# Mutating a minibinder against peptide deformylase

A cysteine in a loop of bacterial peptide deformylase helps hold the metal ion with which the enzyme removes formyl groups from new proteins. The site around that cysteine was the target for a helical minibinder of 94 residues.

Target sequence: MKLLELDIPVEYRWLYERTDDGIVKYPDPVLRKRARPVSRMTPDLHALIEHMLTTMRRAQGIGLAAPQVGVLLRVIIIEAPEQPVRVVINPQILERSSEQVIGMEGCLSLPGLYGDVKRPEAILLRGLNKHGKPIQLQLKGIEARIAQHEIDHLDGILFTDRVIPETLHWDVPDEGEQDEL

Starting binder sequence: SEEEERRREVRREIERYIRRIRTHRENIQANFNDLSKMEEELREAIRLYREAYERLREYLRSGEISLEEARRYLRKARRLLREAYRVVGPYMRI

The two are predicted to dock like this:
């Protein structure tokens, strides 16, 4: 599939150029690569998970995938509002609901950009928890959406690849800049 | 005058758009635990903003509103929309 090329408005370029938040930004090639499965539970893996948690929370995100911190391993984090945090290693979707819902998505690696994406409302997710123990999670609603979004990152897929094109838009910059009328 | 009455009508229309956008922002805040409802309200606020923007451009071109006034209305609408994104955005930063 051909990559969508975005023309980043000048008022958002600083968000894409900053490196102090530890988040990889479009158009970095690492976001388009396939992540490898984790084969061993190691201290480095634990350090990665902790780094991902800290990075995501500082950015006020509700999900993160390891490629977004520059690491091509199949590790995702899901932390929906008022829900327990879920770390899933080697996530695999076993089942998808036939019911699909349209929801608005943004991405920490594409700051300021939003759009509507149609996804299964619920999924059955398998993987390992942060201790390396097998887990199965029946996710629905926002948690299902987050999981599917983060798993896409592991396959080099960005939400802009799935977006309903006419819904793709930039938010409103914090500055009170005048629109050209 | 007819010109002054038309200008008042234009202002009323634009102010109605702004009030509707404000209502949607308020509904977002009131429905904090219902993401689907917040998204619906945000989409409607975005639609109304785009409509107001186009109406302001039209009225500016026709001379029915001054540039300063159009910019003031646009800033107010943008502020309301930005506030809406501040509430909903954390639910979308995936």
């Amino acid at each position: 599939m051909k990559l969508l090329e975005l023309d980043i408005p000048v008022e958002y370029r600083w968000l894409y150029e900053r490196t102090d938040d530890g988040i990889v930004k479009y158009p970095d090639p690492v976001l388009r690569k396939r992540a490898r499965p984790v084969s061993r539970m190691t201290p480095d893996l634990h350090a990665l998970i902790e780094h991902m948690l800290t990075t995501m929370r500082r950015a006020q995100g509700i999900g993160l995938a390891a490629p977004q911190v520059g690491v091509l391993l199949r590790v995702i984090i899901i932390e929906a509002p008022e829900q327990p945090v879920r770390v899933v290693i080697n996530p695999q979707i076993l089942e998808r609901s036939s019911e699909q819902v349209i929801g608005m998505e943004g991405c920490l690696s594409l700051p300021g950009l939003y759009g509507d994406v149609k996804r299964p409302e619920a999924i059955l997710l398998r993987g390992l928890n942060k201790h390396g123990k097998p887990i199965q999670l029946q996710l629905k609603g926002i948690e299902a959406r987050i999981a599917q979004h983060e798993i896409d990152h592991l396959d080099g897929i960005l939400f802009t690849d799935r977006v309903i094109p006419e819904t793709l838009h930039w938010d409103v910059p914090d500055e009170g800049e005048q629109d050209e009328l | 005058s007819e010109e002054e009455e038309r200008r008042r009508e234009v202002r009323r229309e634009i102010e109605r758009y702004i009030r509707r956008i404000r209502t949607h922002r308020e509904n977002i805040q009131a429905n904090f635990n219902d993401l689907s409802k917040m998204e619906e309200e945000l989409r409607e606020a975005i639609r109304l903003y785009r409509e107001a923007y186009e109406r302001l451009r039209e009225y500016l071109r026709s001379g029915e509103i001054s540039l300063e006034e159009a910019r003031r209305y646009l800033r107010k609408a943008r502020r309301l929309l930005r506030e809406a994104y501040r509430v909903v955005g954390p639910y979308m930063r995936i």

All structures and binding effects here were computed rather than measured, and may be mistaken.

In the starting model, binder residues M92, R93 and I94 lay near the cysteine, target C107, and formed backbone hydrogen bonds with target I62 and G106. The binder's second and third helices met the target's C-terminal stretch, from H169 to L181. Each variant was compared with the baseline, meaning the best design up to that point.

## R57W, R75T and R86H

Put simply, R57W, R75T and R86H together were predicted to make the binder stick less tightly. In helix 3, H86 lost the arginine's salt bridge to target D174, and T75 gave up a faint contact with target Q178. In helix 2, W57 rested on target L181 as the arginine had. Removing positive charges beside an acidic stretch may explain the decline. The baseline stood.

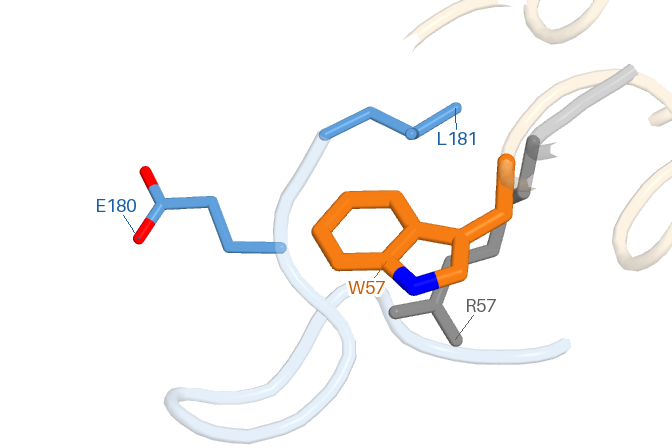
R57W is shown near target E180 and L181, with the old side chain gray, the new one orange and target residues blue. In every panel, a dashed line is a polar contact in that particular model; the discussion ignores those that don't recur across predictions.

## R43Y, R71Q and L74S

Consider R43Y, R71Q and L74S, which greatly worsened predicted binding. Binder R43 had formed a salt bridge with target D116, while R71 and L74 had leaned on target Q178 and L181. The variant could not be placed reliably, so lost charge pairing and hydrophobic packing were only possible explanations. It was discarded.

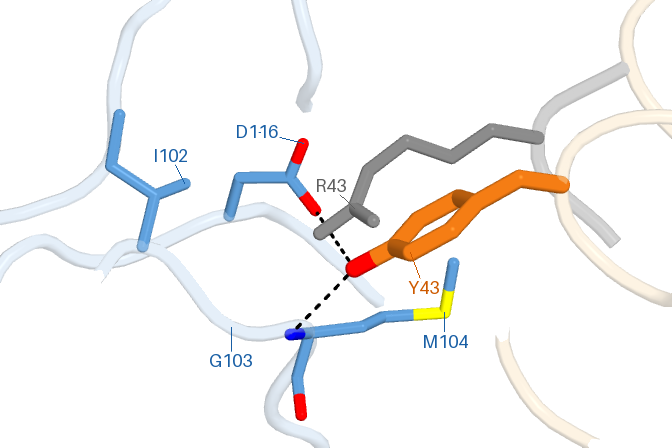
R43Y is shown with target I102, G103, M104 and D116.

## R75F, R82L, R86Y and I94Q

Modelled binding, given R75F, R82L, R86Y and I94Q, dropped sharply. The binder's terminal I94 had nestled among target residues including I62, I146 and H149, and its R82 and R86 had both engaged target D174. A polar glutamine may have suited the partly hydrophobic pocket poorly, but no dependable arrangement of the complex emerged. None of these mutations was kept.

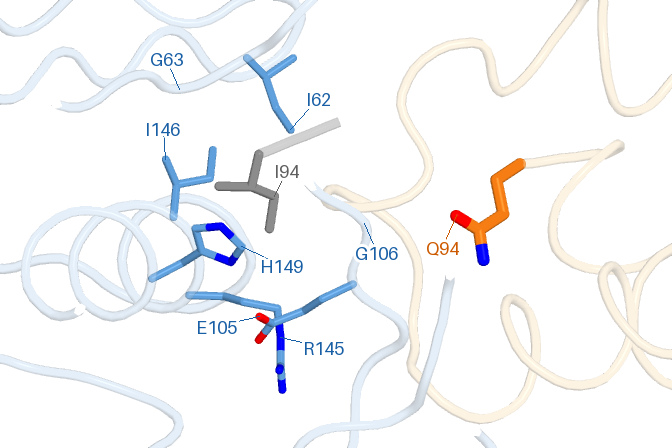
I94Q, laid onto the earlier design's pose, is shown with target I62, G106, I146 and H149.

## Y53I, Y59F and I94M

The variant with Y53I, Y59F and I94M was expected to bind more tightly than the baseline. M94 kept most of the isoleucine's pocket contacts, let go of target E150 and added a backbone hydrogen bond to target L108. Methionine is hydrophobic but unbranched, which may have let the terminus settle better. In helix 2, I53 lost the tyrosine's hydrogen bond to the backbone of target E180, and position 59 had no lasting contact either way. All three mutations entered the baseline.

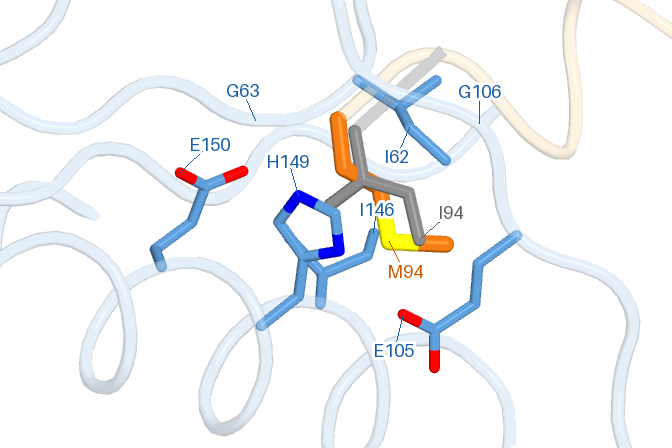
I94M is shown with target I62, E105, G106, I146, H149 and E150.

## A70V and Y91W

In short, A70V with Y91W made the binder stick far less tightly in the prediction. W91 lay against target P81, as the tyrosine had, and V70 lost a marginal contact with target L181. Binder M94 gained a hydrogen bond to target Q68 but lost the one to L108, suggesting that the bulkier ring nearby disturbed the terminus. The pair was dropped.

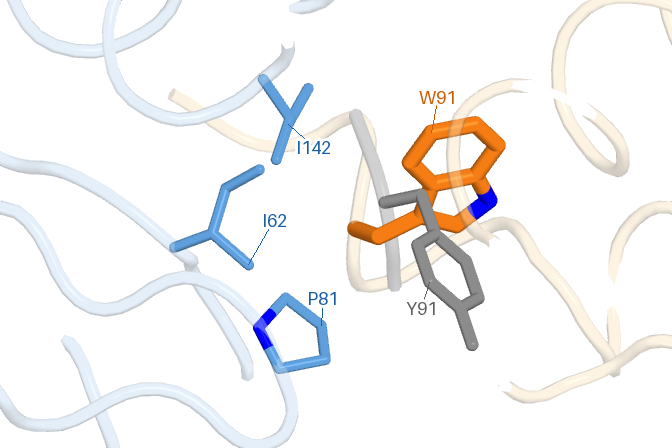
Y91W is shown with target I62, P81 and I142.

## E39Y, A70P, L81I and Y91W

Take E39Y, A70P, L81I and Y91W, which left computed binding much weaker. In helix 2, Y39 still touched target M104 but lacked the glutamate's hydrogen bond to its backbone. I81 and W91 kept their partners, target V172 and P81. Proline may have distorted helix 3, where L74 and R82 both lost contacts. The baseline was unchanged.

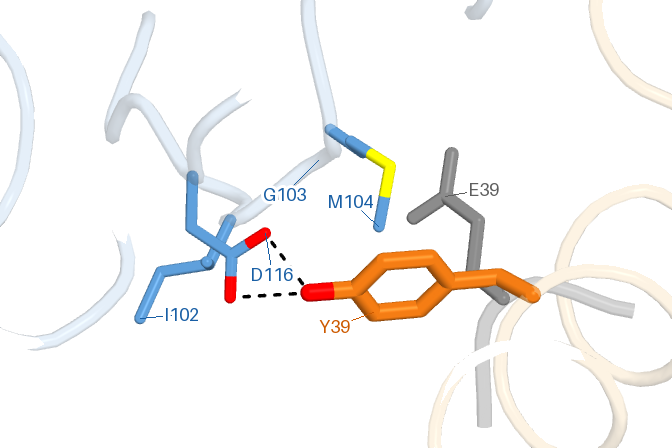
E39Y is shown with target I102, G103, M104 and D116.

## I46V, L60F, L74F and R93I

Predicted binding, given I46V, L60F, L74F and R93I, fell. The shorter V46 scarcely reached target H169, and F74 lay on target D179 instead of L181, although F60 stayed on L181. I93 preserved the backbone bond to target I62 and added packing on target C107 and Y114. Poorer packing along the helices perhaps outweighed that gain, and the variant was set aside.

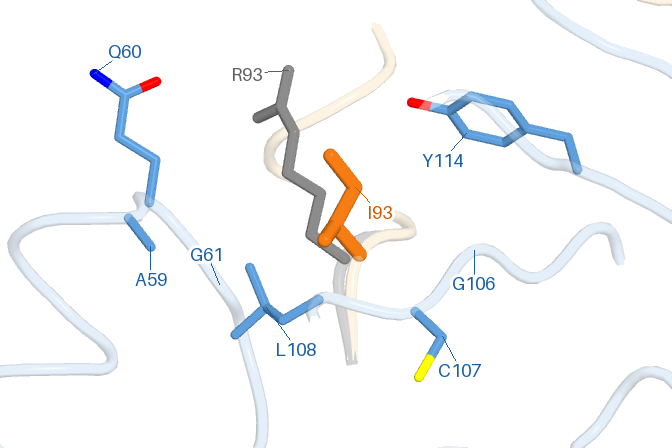
R93I is shown with target Q60, G61, C107, L108 and Y114.

## E39Q and R71N

The E39Q and R71N variant was predicted to hold the target more tightly than the baseline. Q39 retained the hydrogen bond to the backbone of target M104, which evidently needed no negative charge. Where R71 had only grazed the target, N71 packed against target E180 and hydrogen-bonded to the backbone of L181. Binder L74, R75 and R82 also gained contacts, suggesting a closer fit along helix 3. Both mutations were carried forward.

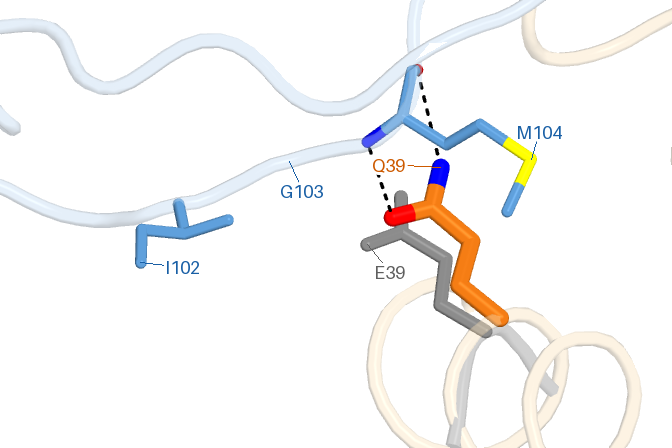
E39Q is shown with target I102, G103 and M104.

## L35I, R43K, L67Y and Y85M

Put simply, L35I, R43K, L67Y and Y85M greatly loosened the modelled grip. M85 still lay on target Y114 and D171 but lost the tyrosine's hydrogen bond to H169, and binder R82 lost a salt bridge to target D179. Those losses may have dominated, since I35 stayed on target I142, K43 still paired with target D116, and Y67 gained a hydrogen bond to target E180. Nothing was adopted.

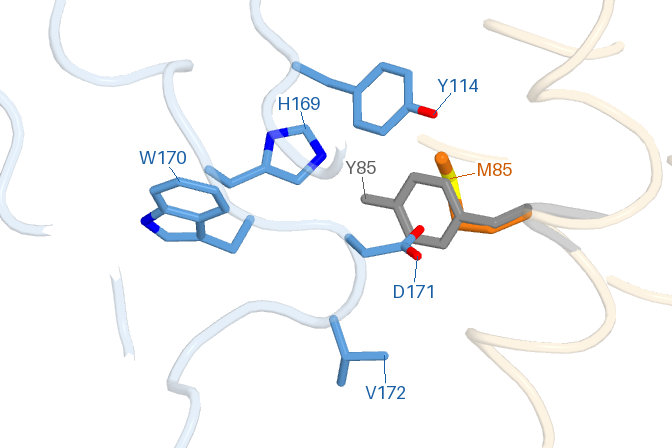
Y85M is shown with target Y114, H169, D171 and V172.

## Q39Y and R78S

Consider Q39Y and R78S, which severely worsened predicted binding. Tyrosine at binder position 39 again failed to bond to the backbone of target M104. The small S78 lost the arginine's salt bridge to target D179 and most of its contact with V172. Either loss could have mattered, and the baseline remained.

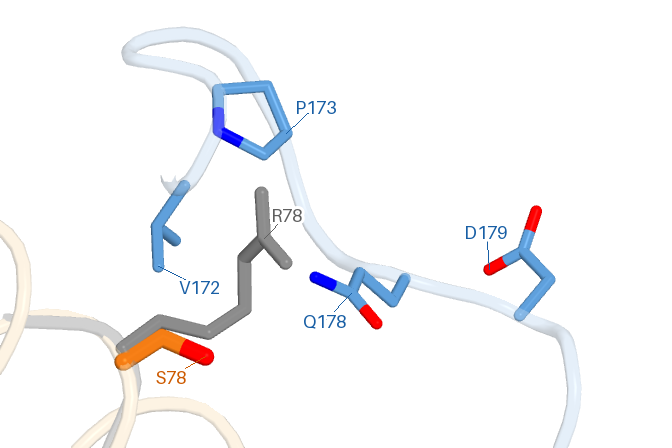
R78S is shown with target V172, P173, Q178 and D179.

## I65M, N71R, A84I and Y91L

Computed binding, given I65M, N71R, A84I and Y91L, rose. The restored R71 traded the asparagine's contacts for a salt bridge with target D179, and L91 covered target P81 without an aromatic ring. Binder Y49 and R57 gained hydrogen bonds to target E180, and L56 reached target L181, while L74 and R75 lost some packing. Neither M65 nor I84 made a lasting target contact, so any contribution from them was presumably indirect. This variant became the baseline.

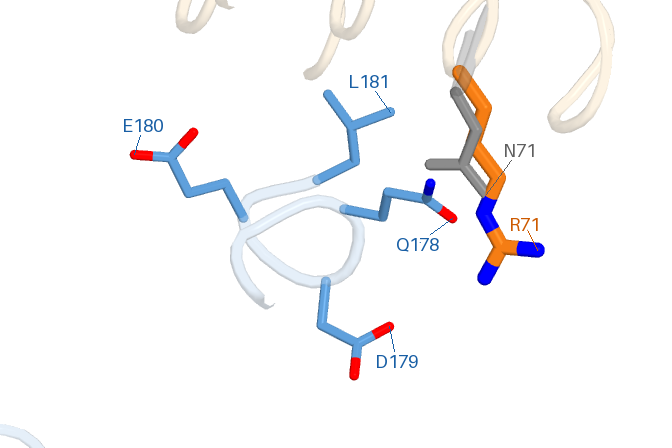
N71R is shown with target Q178, D179, E180 and L181.

## R43K, Y49W, I53L and R75F

The variant with R43K, Y49W, I53L and R75F was expected to bind far less tightly than the baseline. K43 lost target D116 and M104, W49 lost the hydrogen bond to target E180, and L53 and F75 made little or no contact. The binder shifted, gaining contacts through H24, N27 and N31 as its Q39 and L42 left target M104. Helix 2 had apparently lost its anchoring, and the mutations were discarded.

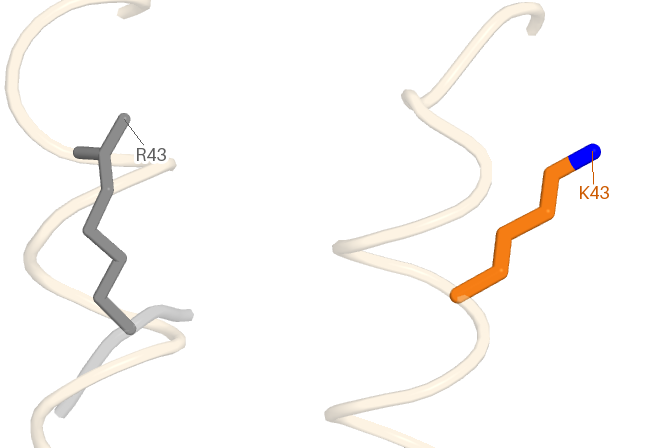
R43K is shown with the old binder laid onto the new pose and no target residue near enough to draw.

## Q39W, I46H and Y85R

In plain terms, Q39W, I46H and Y85R were predicted to make the binder stick much less tightly. W39 and H46 no longer held target M104 and H169, respectively. R85 lay on those two residues instead, abandoning the tyrosine's place on target Y114, D171 and V172. The binder moved and its R43 salt bridge broke, perhaps because several supports changed at once. The baseline was retained.

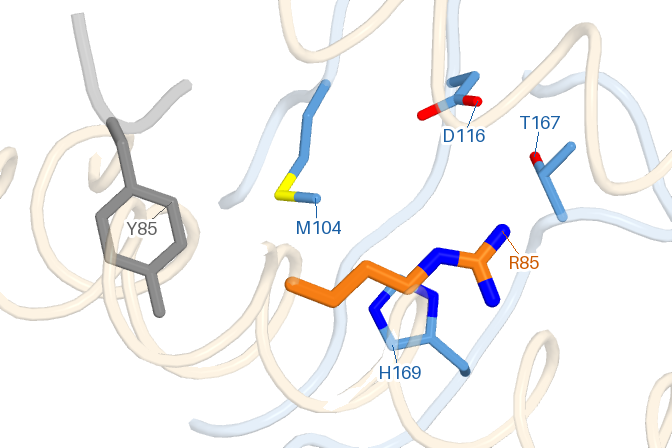
Y85R is shown with target M104, D116, T167 and H169, the old binder laid onto the new pose.

## L35A and L56V

Take L35A and L56V, which weakened modelled binding. Both shortened hydrophobic side chains in helix 2: A35 lost target I142, and V56 only brushed target L181. Binder R57 also slipped off that leucine. The longer side chains probably supplied useful reach, and both were kept.

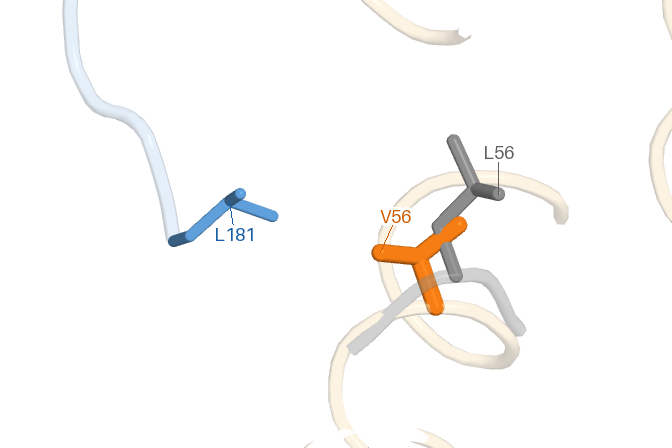
L56V is shown with target L181.

## R71P, M92R and R93Q

Predicted binding, given R71P, M92R and R93Q, dropped steeply. R92 lost the methionine's packing on target Y114 and brought a positive charge close to target R145, a likely repulsion. P71 touched target Q178 and L181 but forfeited the salt bridge to D179, and may have strained helix 3. Q93 kept the arginine's contacts and added a hydrogen bond to the backbone of target C107. The variant was not retained.

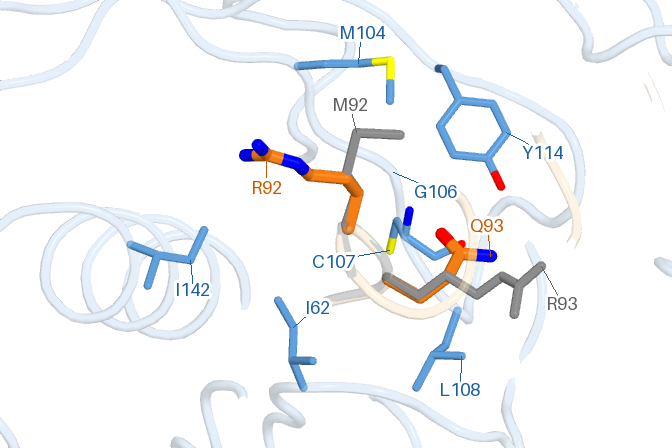
R93Q and M92R are shown with target I62, M104, G106, C107, L108 and Y114.

## R43E, L74V and L91I

The R43E, L74V and L91I variant was computed to bind much more weakly than the baseline. E43 put a negative charge beside target D116 where a salt bridge had been, and binder Q39 and I46 lost their hold on target M104 and H169. V74 and I91 kept their partners, target L181 and P81, making charge reversal the likeliest cause, though it was not tested alone. The baseline held.

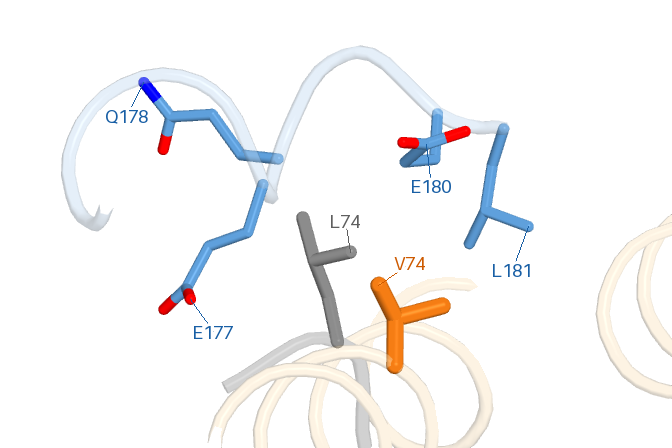
L74V is shown with target E177, Q178, E180 and L181.

## R50E, R78D, Y85F and R93Q

Put simply, R50E, R78D, Y85F and R93Q left the predicted grip far weaker. F85 lacked the hydroxyl that had bonded to target H169, although E50 gained a bond to that histidine. D78 and F85 both left target V172, while Q93 preserved the arginine's contacts. The added acids may have repelled the target's acidic tail, where binder Y49 and R71 lost their bonds. These mutations were dropped.

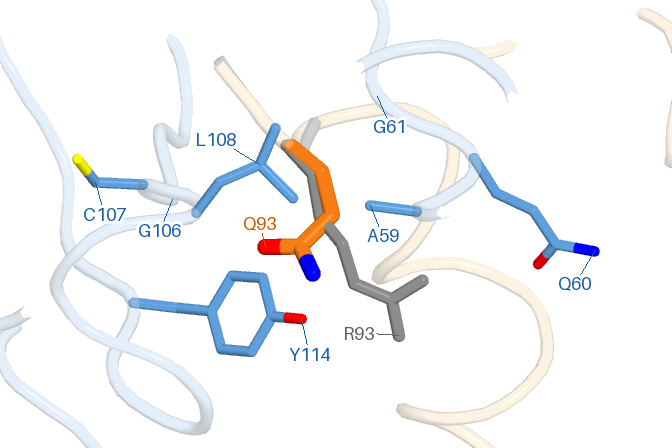
R93Q is shown with target Q60, G61, C107, L108 and Y114.

## The final design

The best design came from the I65M, N71R, A84I and Y91L variant. It was predicted to bind far better than the start, with a confidently modelled interface. Because position 71 had returned to arginine, its net mutations were E39Q, Y53I, Y59F, I65M, A84I, Y91L and I94M.

Final sequence: SEEEERRREVRREIERYIRRIRTHRENIQANFNDLSKMQEELREAIRLYREAIERLREFLRSGEMSLEEARRYLRKARRLLREIYRVVGPLMRM

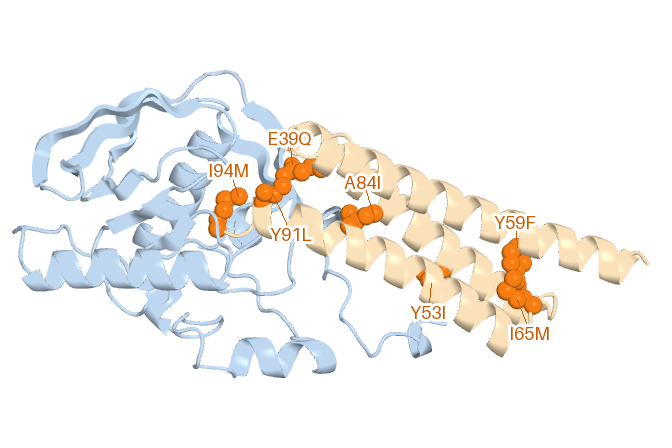
The final complex is shown with the target pale blue, the binder pale orange and side chains that differ from the start as orange spheres.

## What this target wants from a binder

Mutations always came in groups, so preferences at single positions remain inferences. Near the target's cysteine, the predictions favored a binder terminus that formed backbone hydrogen bonds with target I62, G106 and L108. It carried flexible, hydrophobic methionines at 92 and 94, with leucine at 91 against target P81.

In helix 2, they favored glutamine at 39 for the backbone of target M104, arginine at 43 for target D116, and hydrophobic side chains at 35 and 46 long enough to reach target I142 and H169. In helix 3, tyrosine at 85 combined packing on target Y114 with a hydrogen bond to H169. Along the target's acidic tail, the preferred binder offered Y49, arginines at 57, 71, 78 and 82, and leucines at 56, 60 and 74 around target L181.

The predictions disfavored variants with aromatic residues at 39, tryptophan at 91, arginine at 92, glutamine at 94 or proline in helix 3. Every variant that replaced binder R43, R78 or Y85, even conservatively, was predicted to bind far less tightly.